# Fitting a helical minibinder to HscB

How does a binder cover a greasy patch that is surrounded by charge? This site on a co-chaperone protein HscB homolog from Pseudomonadota offers methionine, leucine and phenylalanine side chains, alongside acidic and basic groups and a polar loop. A partner has to bury the former while leaving the latter paired or in water.

Target sequence: MNIDLTRNYFELFGFAENFSINQEQLAEKYRSFQSELHPDRFANASDQERRISVQTTAYVNEAYTTLKSDLKRSHYLLKLSDIEFNADTETSSDAAFLMQTMELHEQVEDASSADSPLEALDELSKQLKQQQQQLVDQFTNQYEDNDLDSAKETALKLQFYERLTDQVRKKQEQHEEELL

The starting minibinder, 68 residues long: MTLREQYRLQKFIAWVFLDVLYDEAQEEAERLSGEQAERLMDAVTEIIKADERAFQELGEIIDELEAQ

Predicted structure:
């Protein structure tokens, strides 16, 4: 087994360092790694070889979960360009964006009191997905243009939409349970 | 920006960062004993409840001021 742990996640999976990647190809390559790293292939291996296989599996899994997620992939690309940020301490400086997302958050909270909560939440989910796609496209263009300051700002905005989408999902699950 | 608008914004910002805190605490709790995990999550939940109570009270005060 010779999976190179010094390669970055894109190199490991055979992608260029671009935000846009083929998710089907990503999943196919991941399945190939899982087959190559299956415990049965190391049943008669030395202790050192088994430890390396565990470490390699962890690295491949981390790379896959990172590249699969739009948010994690954007953070990773920025990290490769020596830009780091901490989600716990950083927020967007775009006041209009913050007000807009604040209004969406309030709409998600208010949906529980609507006449048809699941229909209201479904509509909000569609709206959030549209806005997320716009931010994904914006990040792609900014990164391709080497406008890394703007790309970082867009990645911070993506974090807000990921949390709003998660809020909707949690509320949908709550209301589906109440209807049963 | 009015007091009402600043209140709404600050309440939203607090929710975002407390949601981050909650997620990080849950991940840590998975690595802890049941007693330590419970203690951690109880403390984080109390912070969230205190935040909700404070913003509830502030909202009521703003409602009263606007009714004058």
């Amino acid at each position: 087994m010779n999976i190179d742990l010094t390669r970055n996640y894109f190199e490991l999976f055979g992608f260029a360092e671009n935000f846009s990647i083929n998710q089907e190809q990503l999943a196919e390559k991941y399945r190939s790694f899982q087959s190559e790293l299956h415990p049965d292939r190391f049943a008669n291996a030395s202790d050192q070889e088994r430890r390396i296989s565990v470490q390699t599996t962890a690295y491949v899994n981390e790379a896959y979960t990172t590249l699969k997620s739009d948010l994690k992939r954007s953070h990773y690309l920025l990290k490769l360009s020596d830009i780091e940020f901490n989600a716990d301490t950083e927020t967007s400086s775009d006041a209009a964006f913050l007000m807009q997302t604040m209004e969406l958050h309030e709409q998600v909270e208010d949906a529980s009191s609507a006449d048809s909560p699941l229909e209201a939440l479904d509509e909000l989910s569609k709206q959030l997905k549209q806005q997320q796609q716009q931010l994904v496209d914006q990040f792609t263009n900014q990164y391709e243009d080497n406008d890394l300051d703007s790309a970082k700002e867009t990645a911070l905005k993506l974090q807000f939409y990921e949390r709003l989408t998660d809020q909707v999902r949690k509320k949908q699950e709550q209301h589906e349970e109440e209807l049963l | 920006m009015t007091l009402r608008e600043q209140y709404r914004l600050q309440k939203f910002i607090a929710w975002v960062f407390l949601d981050v805190l909650y997620d990080e605490a849950q991940e840590e709790a998975e690595r802890l004993s049941g007693e330590q995990a419970e203690r951690l999550m109880d403390a984080v939940t109390e912070i969230i409840k205190a935040d909700e109570r404070a913003f509830q009270e502030l909202g009521e005060i703003i409602d009263e001021l606007e009714a004058q």

All structures and outcomes here are computed predictions, and experiments might show something different. Each mutant is made from the best design so far and compared with it.

## 1. R8W

Q: Binder R8, in the first helix, rests against target M102 and forms a salt bridge with E106. Is there any binding benefit from R8W?

A: None. It is predicted to be a large liability, with no reliable bound arrangement. Tryptophan offers plenty of nonpolar surface, but probably cannot make up for the lost charge pair.

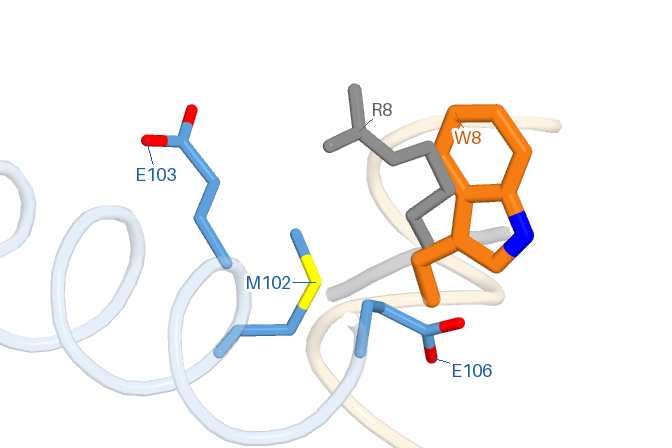
R8W near target M102, E103 and E106, with the old side chain gray, the new one orange and target residues blue. Dashes in these pictures mark polar contacts in a single prediction; the discussion ignores those that don't recur across predictions.

## 2. F12H

Q: Binder F12 nestles among target T101, M102, H105 and F160. Would you estimate that F12H improves, impairs or maintains binding?

A: It likely impairs binding severely, and the binder's placement becomes uncertain. Histidine keeps a ring, but one that may be too small and polar for this largely hydrophobic pocket.

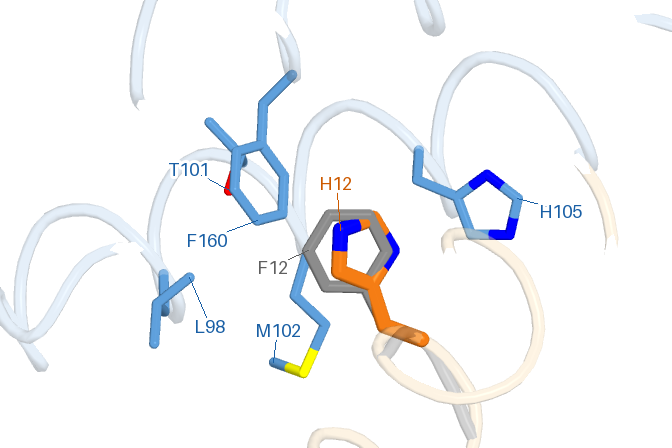
F12H laid onto the earlier pose, with target L98, T101, M102, H105 and F160.

## 3. D19E/E57D

Q: Binder D19 pairs with target R163, while E57, in the binder's second helix, has no lasting contact. Is D19E/E57D predicted to be the better binder?

A: No, it is predicted to be comparable, so the starting design stays. E19 lies against target R163 and forms a salt bridge with K170, apparently trading one ionic partner for another.

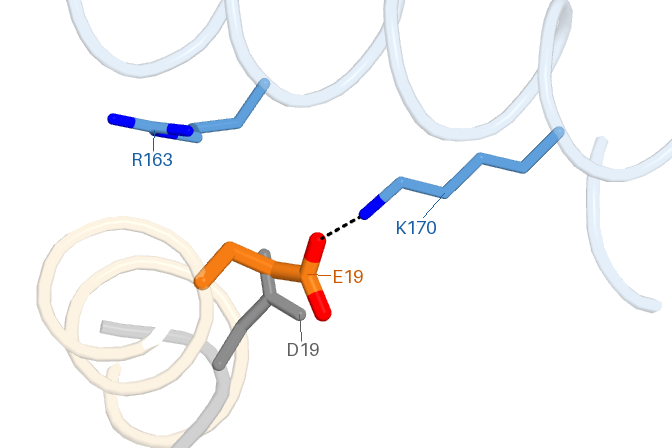
D19E beside target R163 and K170.

## 4. M1D/D19Y/D23N

Q: Binder D19 and D23 both form salt bridges with target R163, and the binder's terminal M1 has no regular partner. Is binding weaker or stronger with M1D/D19Y/D23N?

A: Weaker, by prediction, and no dependable complex emerges. Removing both acids near R163 is a plausible cause, though the mutations cannot be judged separately.

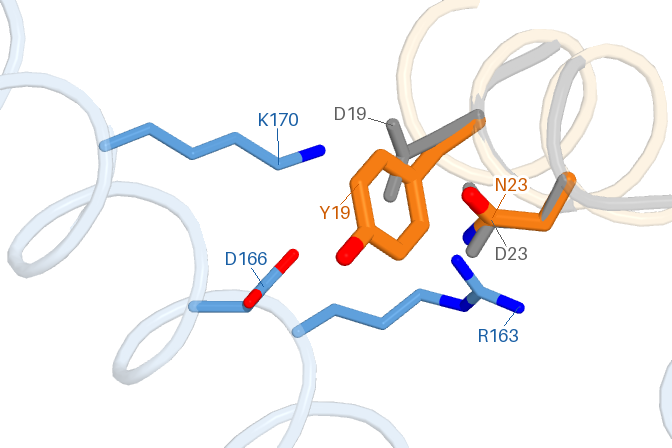
D19Y/D23N laid onto the earlier pose, with target R163, D166 and K170.

## 5. V20Q/D51S

Q: Binder V20 touches target D88 and R163, whereas D51 in the second helix makes no consistent contact. Does V20Q/D51S bring any binding benefit?

A: Yes, a predicted benefit, and this becomes the best design so far. Q20 keeps valine's neighbours and adds a hydrogen bond to D88, although binder D23 now sits near the like-charged target D166. An amide plausibly suits these charged surroundings better than a hydrocarbon, but D51S may also contribute.

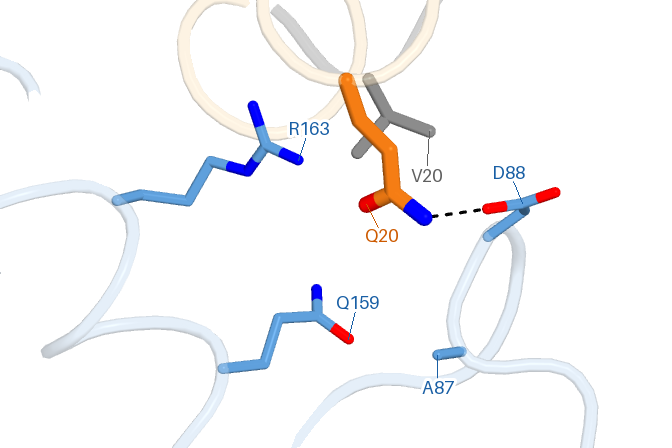
V20Q among target A87, D88, Q159 and R163.

## 6. D19P/Q20Y

Q: Binder D19 now pairs with target R163 and K170, and Q20 hydrogen-bonds to target D88. Should D19P/Q20Y improve, impair or maintain binding?

A: It likely impairs it. P19 only grazes R163, and Y20 leans on that arginine without bonding to D88. Binder F17 loses contact with target D88 and T89, and binder D23 loses its salt bridge. Proline may distort the helix, though tyrosine could share the blame.

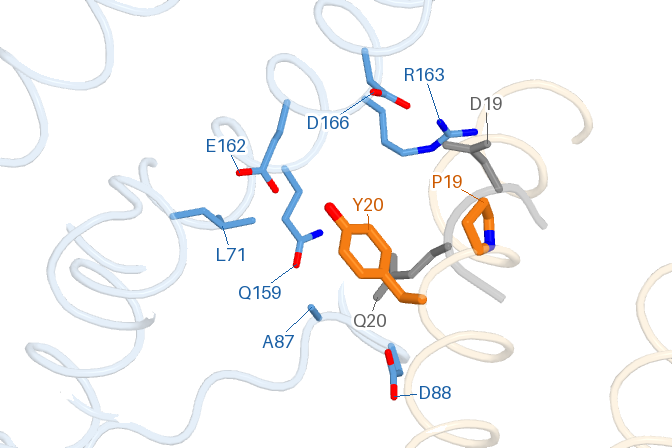
D19P/Q20Y with nearby target residues, including D88, R163 and D166.

## 7. R8Q

Q: Recall that binder R8 contacts target M102 and E106. Is the R8Q mutant predicted to bind better?

A: No, it is predicted to be far worse, with no trustworthy docking arrangement. Glutamine is flexible and polar, but shorter and neutral. Taken with R8W, this suggests that arginine's charge and reach matter.

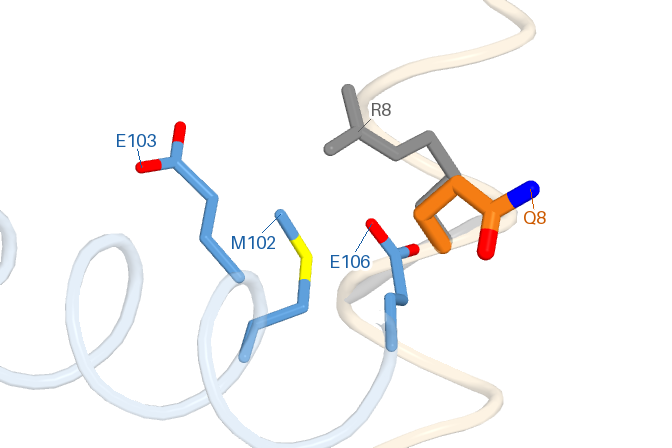
R8Q laid onto the earlier pose, with target M102, E103 and E106.

## 8. L9H

Q: Binder L9 only brushes target L98, M99 and M102. Weaker or stronger with L9H?

A: Much weaker, the prediction says, and the bound geometry is left in doubt. Even a lightly touching side chain faces a chemical environment, and this oily one probably disfavors a polar ring.

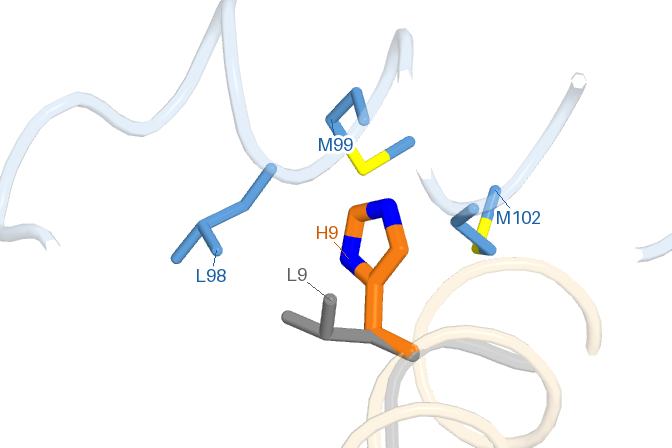
L9H laid onto the earlier pose, with target L98, M99 and M102.

## 9. L21I

Q: Binder L21, in the first helix, has no persistent target contact. Is there any binding benefit from L21I?

A: Yes, a benefit is predicted, and the mutation is kept. I21 makes no steady contact in this mutant either. Elsewhere, binder L9 settles against target L98, while binder Q20 stops packing against target D88. The helix may sit a little differently, but the contacts do not clearly explain the gain.

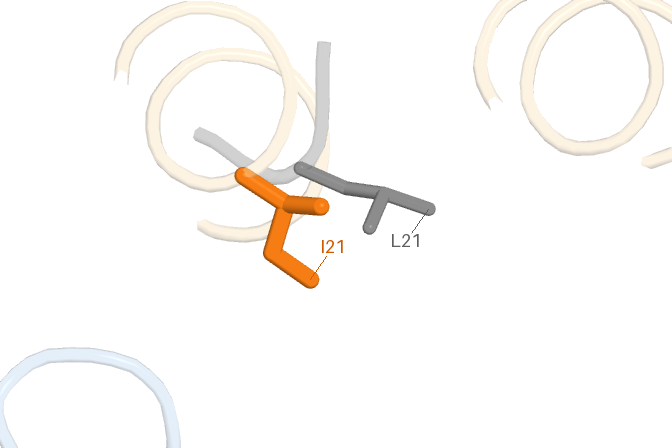
L21I, with no target residue close enough to draw.

## 10. V16I/E24W/E27F

Q: Binder V16 rests on target F160, E24 lies near the like-charged target D88, and E27 pairs with target K72. Would you expect V16I/E24W/E27F to improve, impair or maintain binding?

A: It likely impairs it greatly. I16 touches target F160 and R163, but neither new aromatic residue finds a stable partner. The K72 salt bridge disappears, and binder F17 loses target D88, T89 and E90. These losses may outweigh any relief of repulsion, though no single mutation can be blamed.

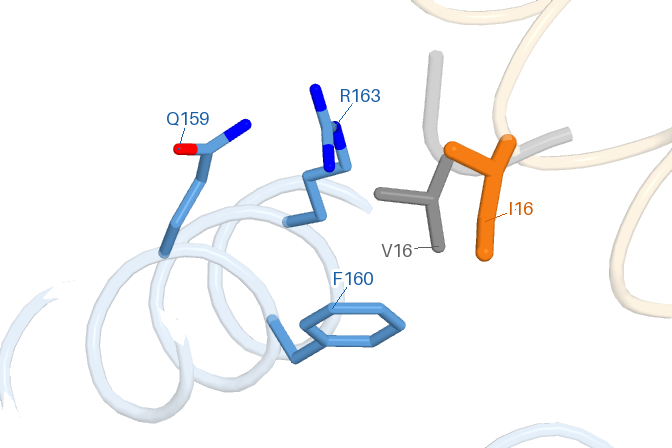
V16I beside target Q159, F160 and R163.

## 11. F12Y/E24Y

Q: Binder F12 occupies the pocket by target M102 and F160, and E24 still neighbours target D88. Is F12Y/E24Y predicted to be the better binder?

A: No, it is predicted to be far worse, and it cannot be placed with confidence. Burying tyrosine's hydroxyl in the pocket could be costly. However, both mutants that replace E24 fare badly, so that change may matter too.

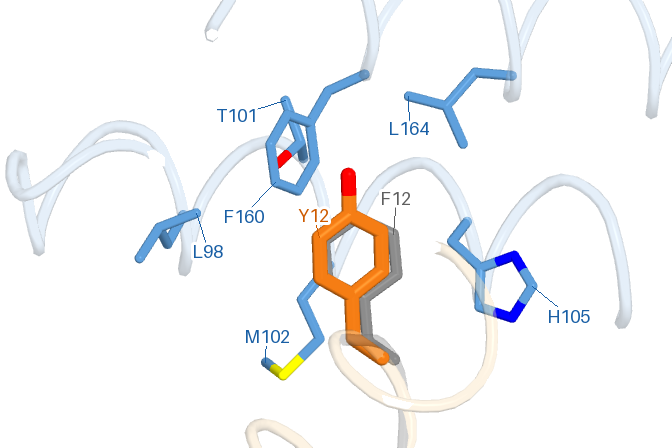
F12Y laid onto the earlier pose, with target L98, T101, M102, H105, F160 and L164.

## 12. D19T

Q: Binder D19 forms salt bridges with target R163 and K170, but also lies near the acidic D166. Is the binder weaker or stronger with D19T?

A: Neither, as modelled, so D19 stays. T19 retains only a backbone hydrogen bond with R163. Perhaps lost attraction is offset by lost repulsion, or these salt bridges add little to begin with.

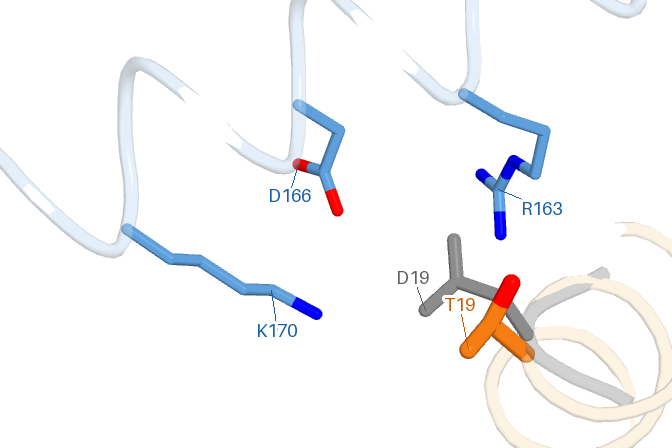
D19T near target R163, D166 and K170.

## 13. F12L/V16A

Q: Binder F12 and V16 both press against target F160, with F12 also reaching T101, M102 and H105. Any binding benefit from F12L/V16A?

A: None. The pair is a major predicted liability and yields no convincing complex. Both replacements are nonpolar but smaller, so they probably leave the patch underfilled. Their individual costs are unknown.

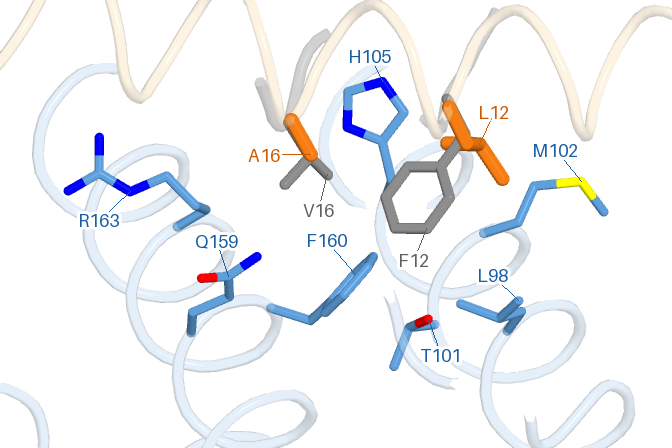
F12L/V16A laid onto the earlier pose, with target residues including M102, H105 and F160.

## 14. W15Q

Q: Binder W15 spans target H105, R163, L164 and Q167. Do you estimate that W15Q improves, impairs or maintains binding?

A: It likely impairs binding sharply, leaving no well-defined bound position. Glutamine can donate a hydrogen bond as tryptophan does, but presumably cannot replace its broad, flat packing surface.

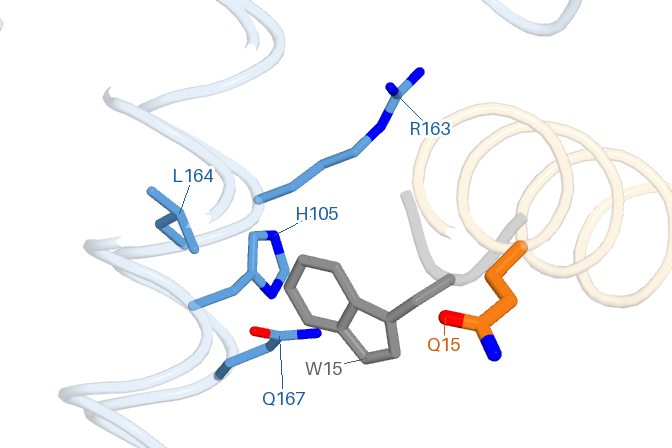
W15Q among target H105, R163, L164 and Q167.

## 15. F17H

Q: Binder F17 lies along the target loop from A87 to T91. Is F17H predicted to be the better binder?

A: Yes, it is predicted to be better, and it is carried forward. H17 stays against D88 and T89 and hydrogen-bonds to the backbone of target E90. Binder I13 and V16 gain contacts with target T91 and Q159, respectively, and binder Q20 switches its hydrogen bond from D88 to target R163. The substitution that was costly at position 12 probably helps here because the loop offers polar partners.

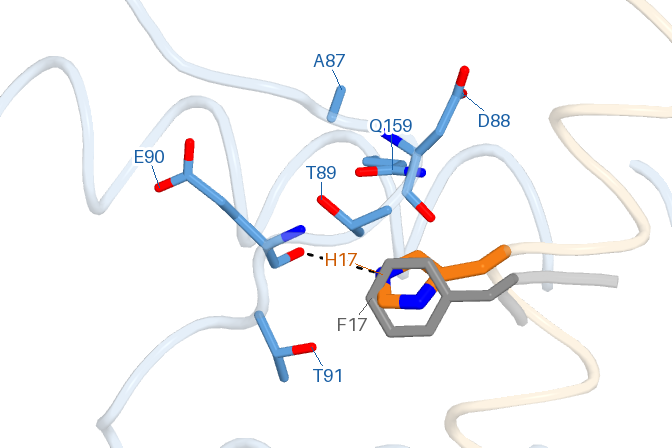
F17H beside target loop residues A87 to T91 and target Q159.

## 16. E5Q/I47K/A54V

Q: Binder E5, in the first helix, and I47 and A54, in the second, all lack steady target contacts. Weaker or stronger with E5Q/I47K/A54V?

A: Stronger, by prediction, making this the best design so far. Q5 just skims target M99, while K47 and V54 stay off the interface. The contacts explain little. Higher net charge or altered packing within the binder might contribute, but no mutation can be singled out.

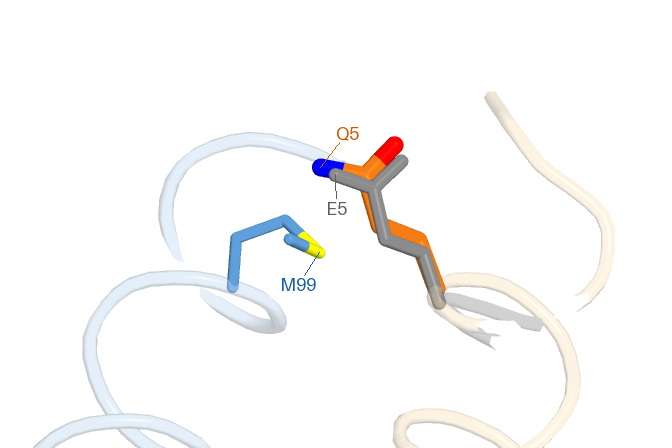
E5Q near target M99.

## 17. R8Y

Q: Binder R8 still lies against target M102 and pairs with E106. Is there any binding benefit from R8Y?

A: None, and the predicted cost is large. Y8 keeps the M102 contact but has no salt bridge. Binder W15 also loses target L164, and binder H17 and Q20 lose hydrogen bonds to target T91 and R163, respectively. As with tryptophan and glutamine, the missing positive charge is the likely problem.

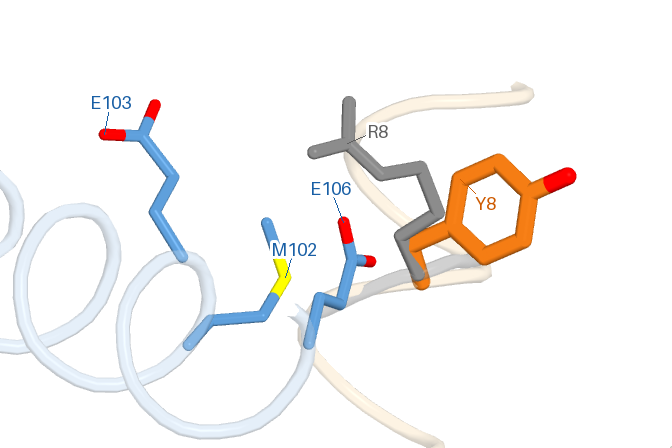
R8Y beside target M102, E103 and E106.

## What the target asks of a binder

The best design overall carries E5Q/F17H/V20Q/L21I/I47K/D51S/A54V. It is predicted to bind far better than the start, and its interface is modelled with confidence.

Final sequence: MTLRQQYRLQKFIAWVHLDQIYDEAQEEAERLSGEQAERLMDAVTEKIKASERVFQELGEIIDELEAQ

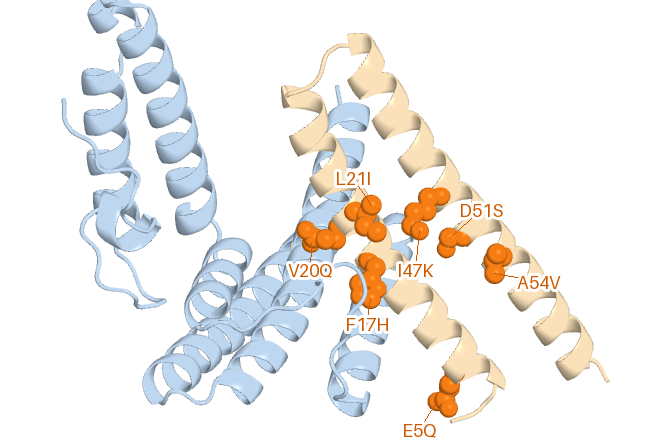
The final complex, with the target pale blue, the binder pale orange and side chains that differ from the start as orange spheres.

The predictions favor a first helix with a well-filled hydrophobic face: binder L9 against target L98 and M102, F12 and V16 against target F160, and W15 across target H105, R163 and L164. Beside these, they favor arginine at binder position 8 to pair with target E106.

Farther along, the predicted preference turns polar. Histidine at binder position 17 bonds to the target loop, and glutamine at 20, introduced alongside D51S, can reach target D88 or R163. Binder position 19 tolerates glutamate or threonine. Binder D23 and E27 pair with target R163 and K72, though neither is tested alone. Isoleucine is favored at position 21, and it touches target D88 in the final complex.

The predictions argue against neutralizing position 8 and against putting smaller or more polar side chains on the hydrophobic face. More tentatively, since these changes come in combinations, they also disfavor proline in mid-helix, removing both acids near target R163, and aromatic residues at binder positions 24 and 27.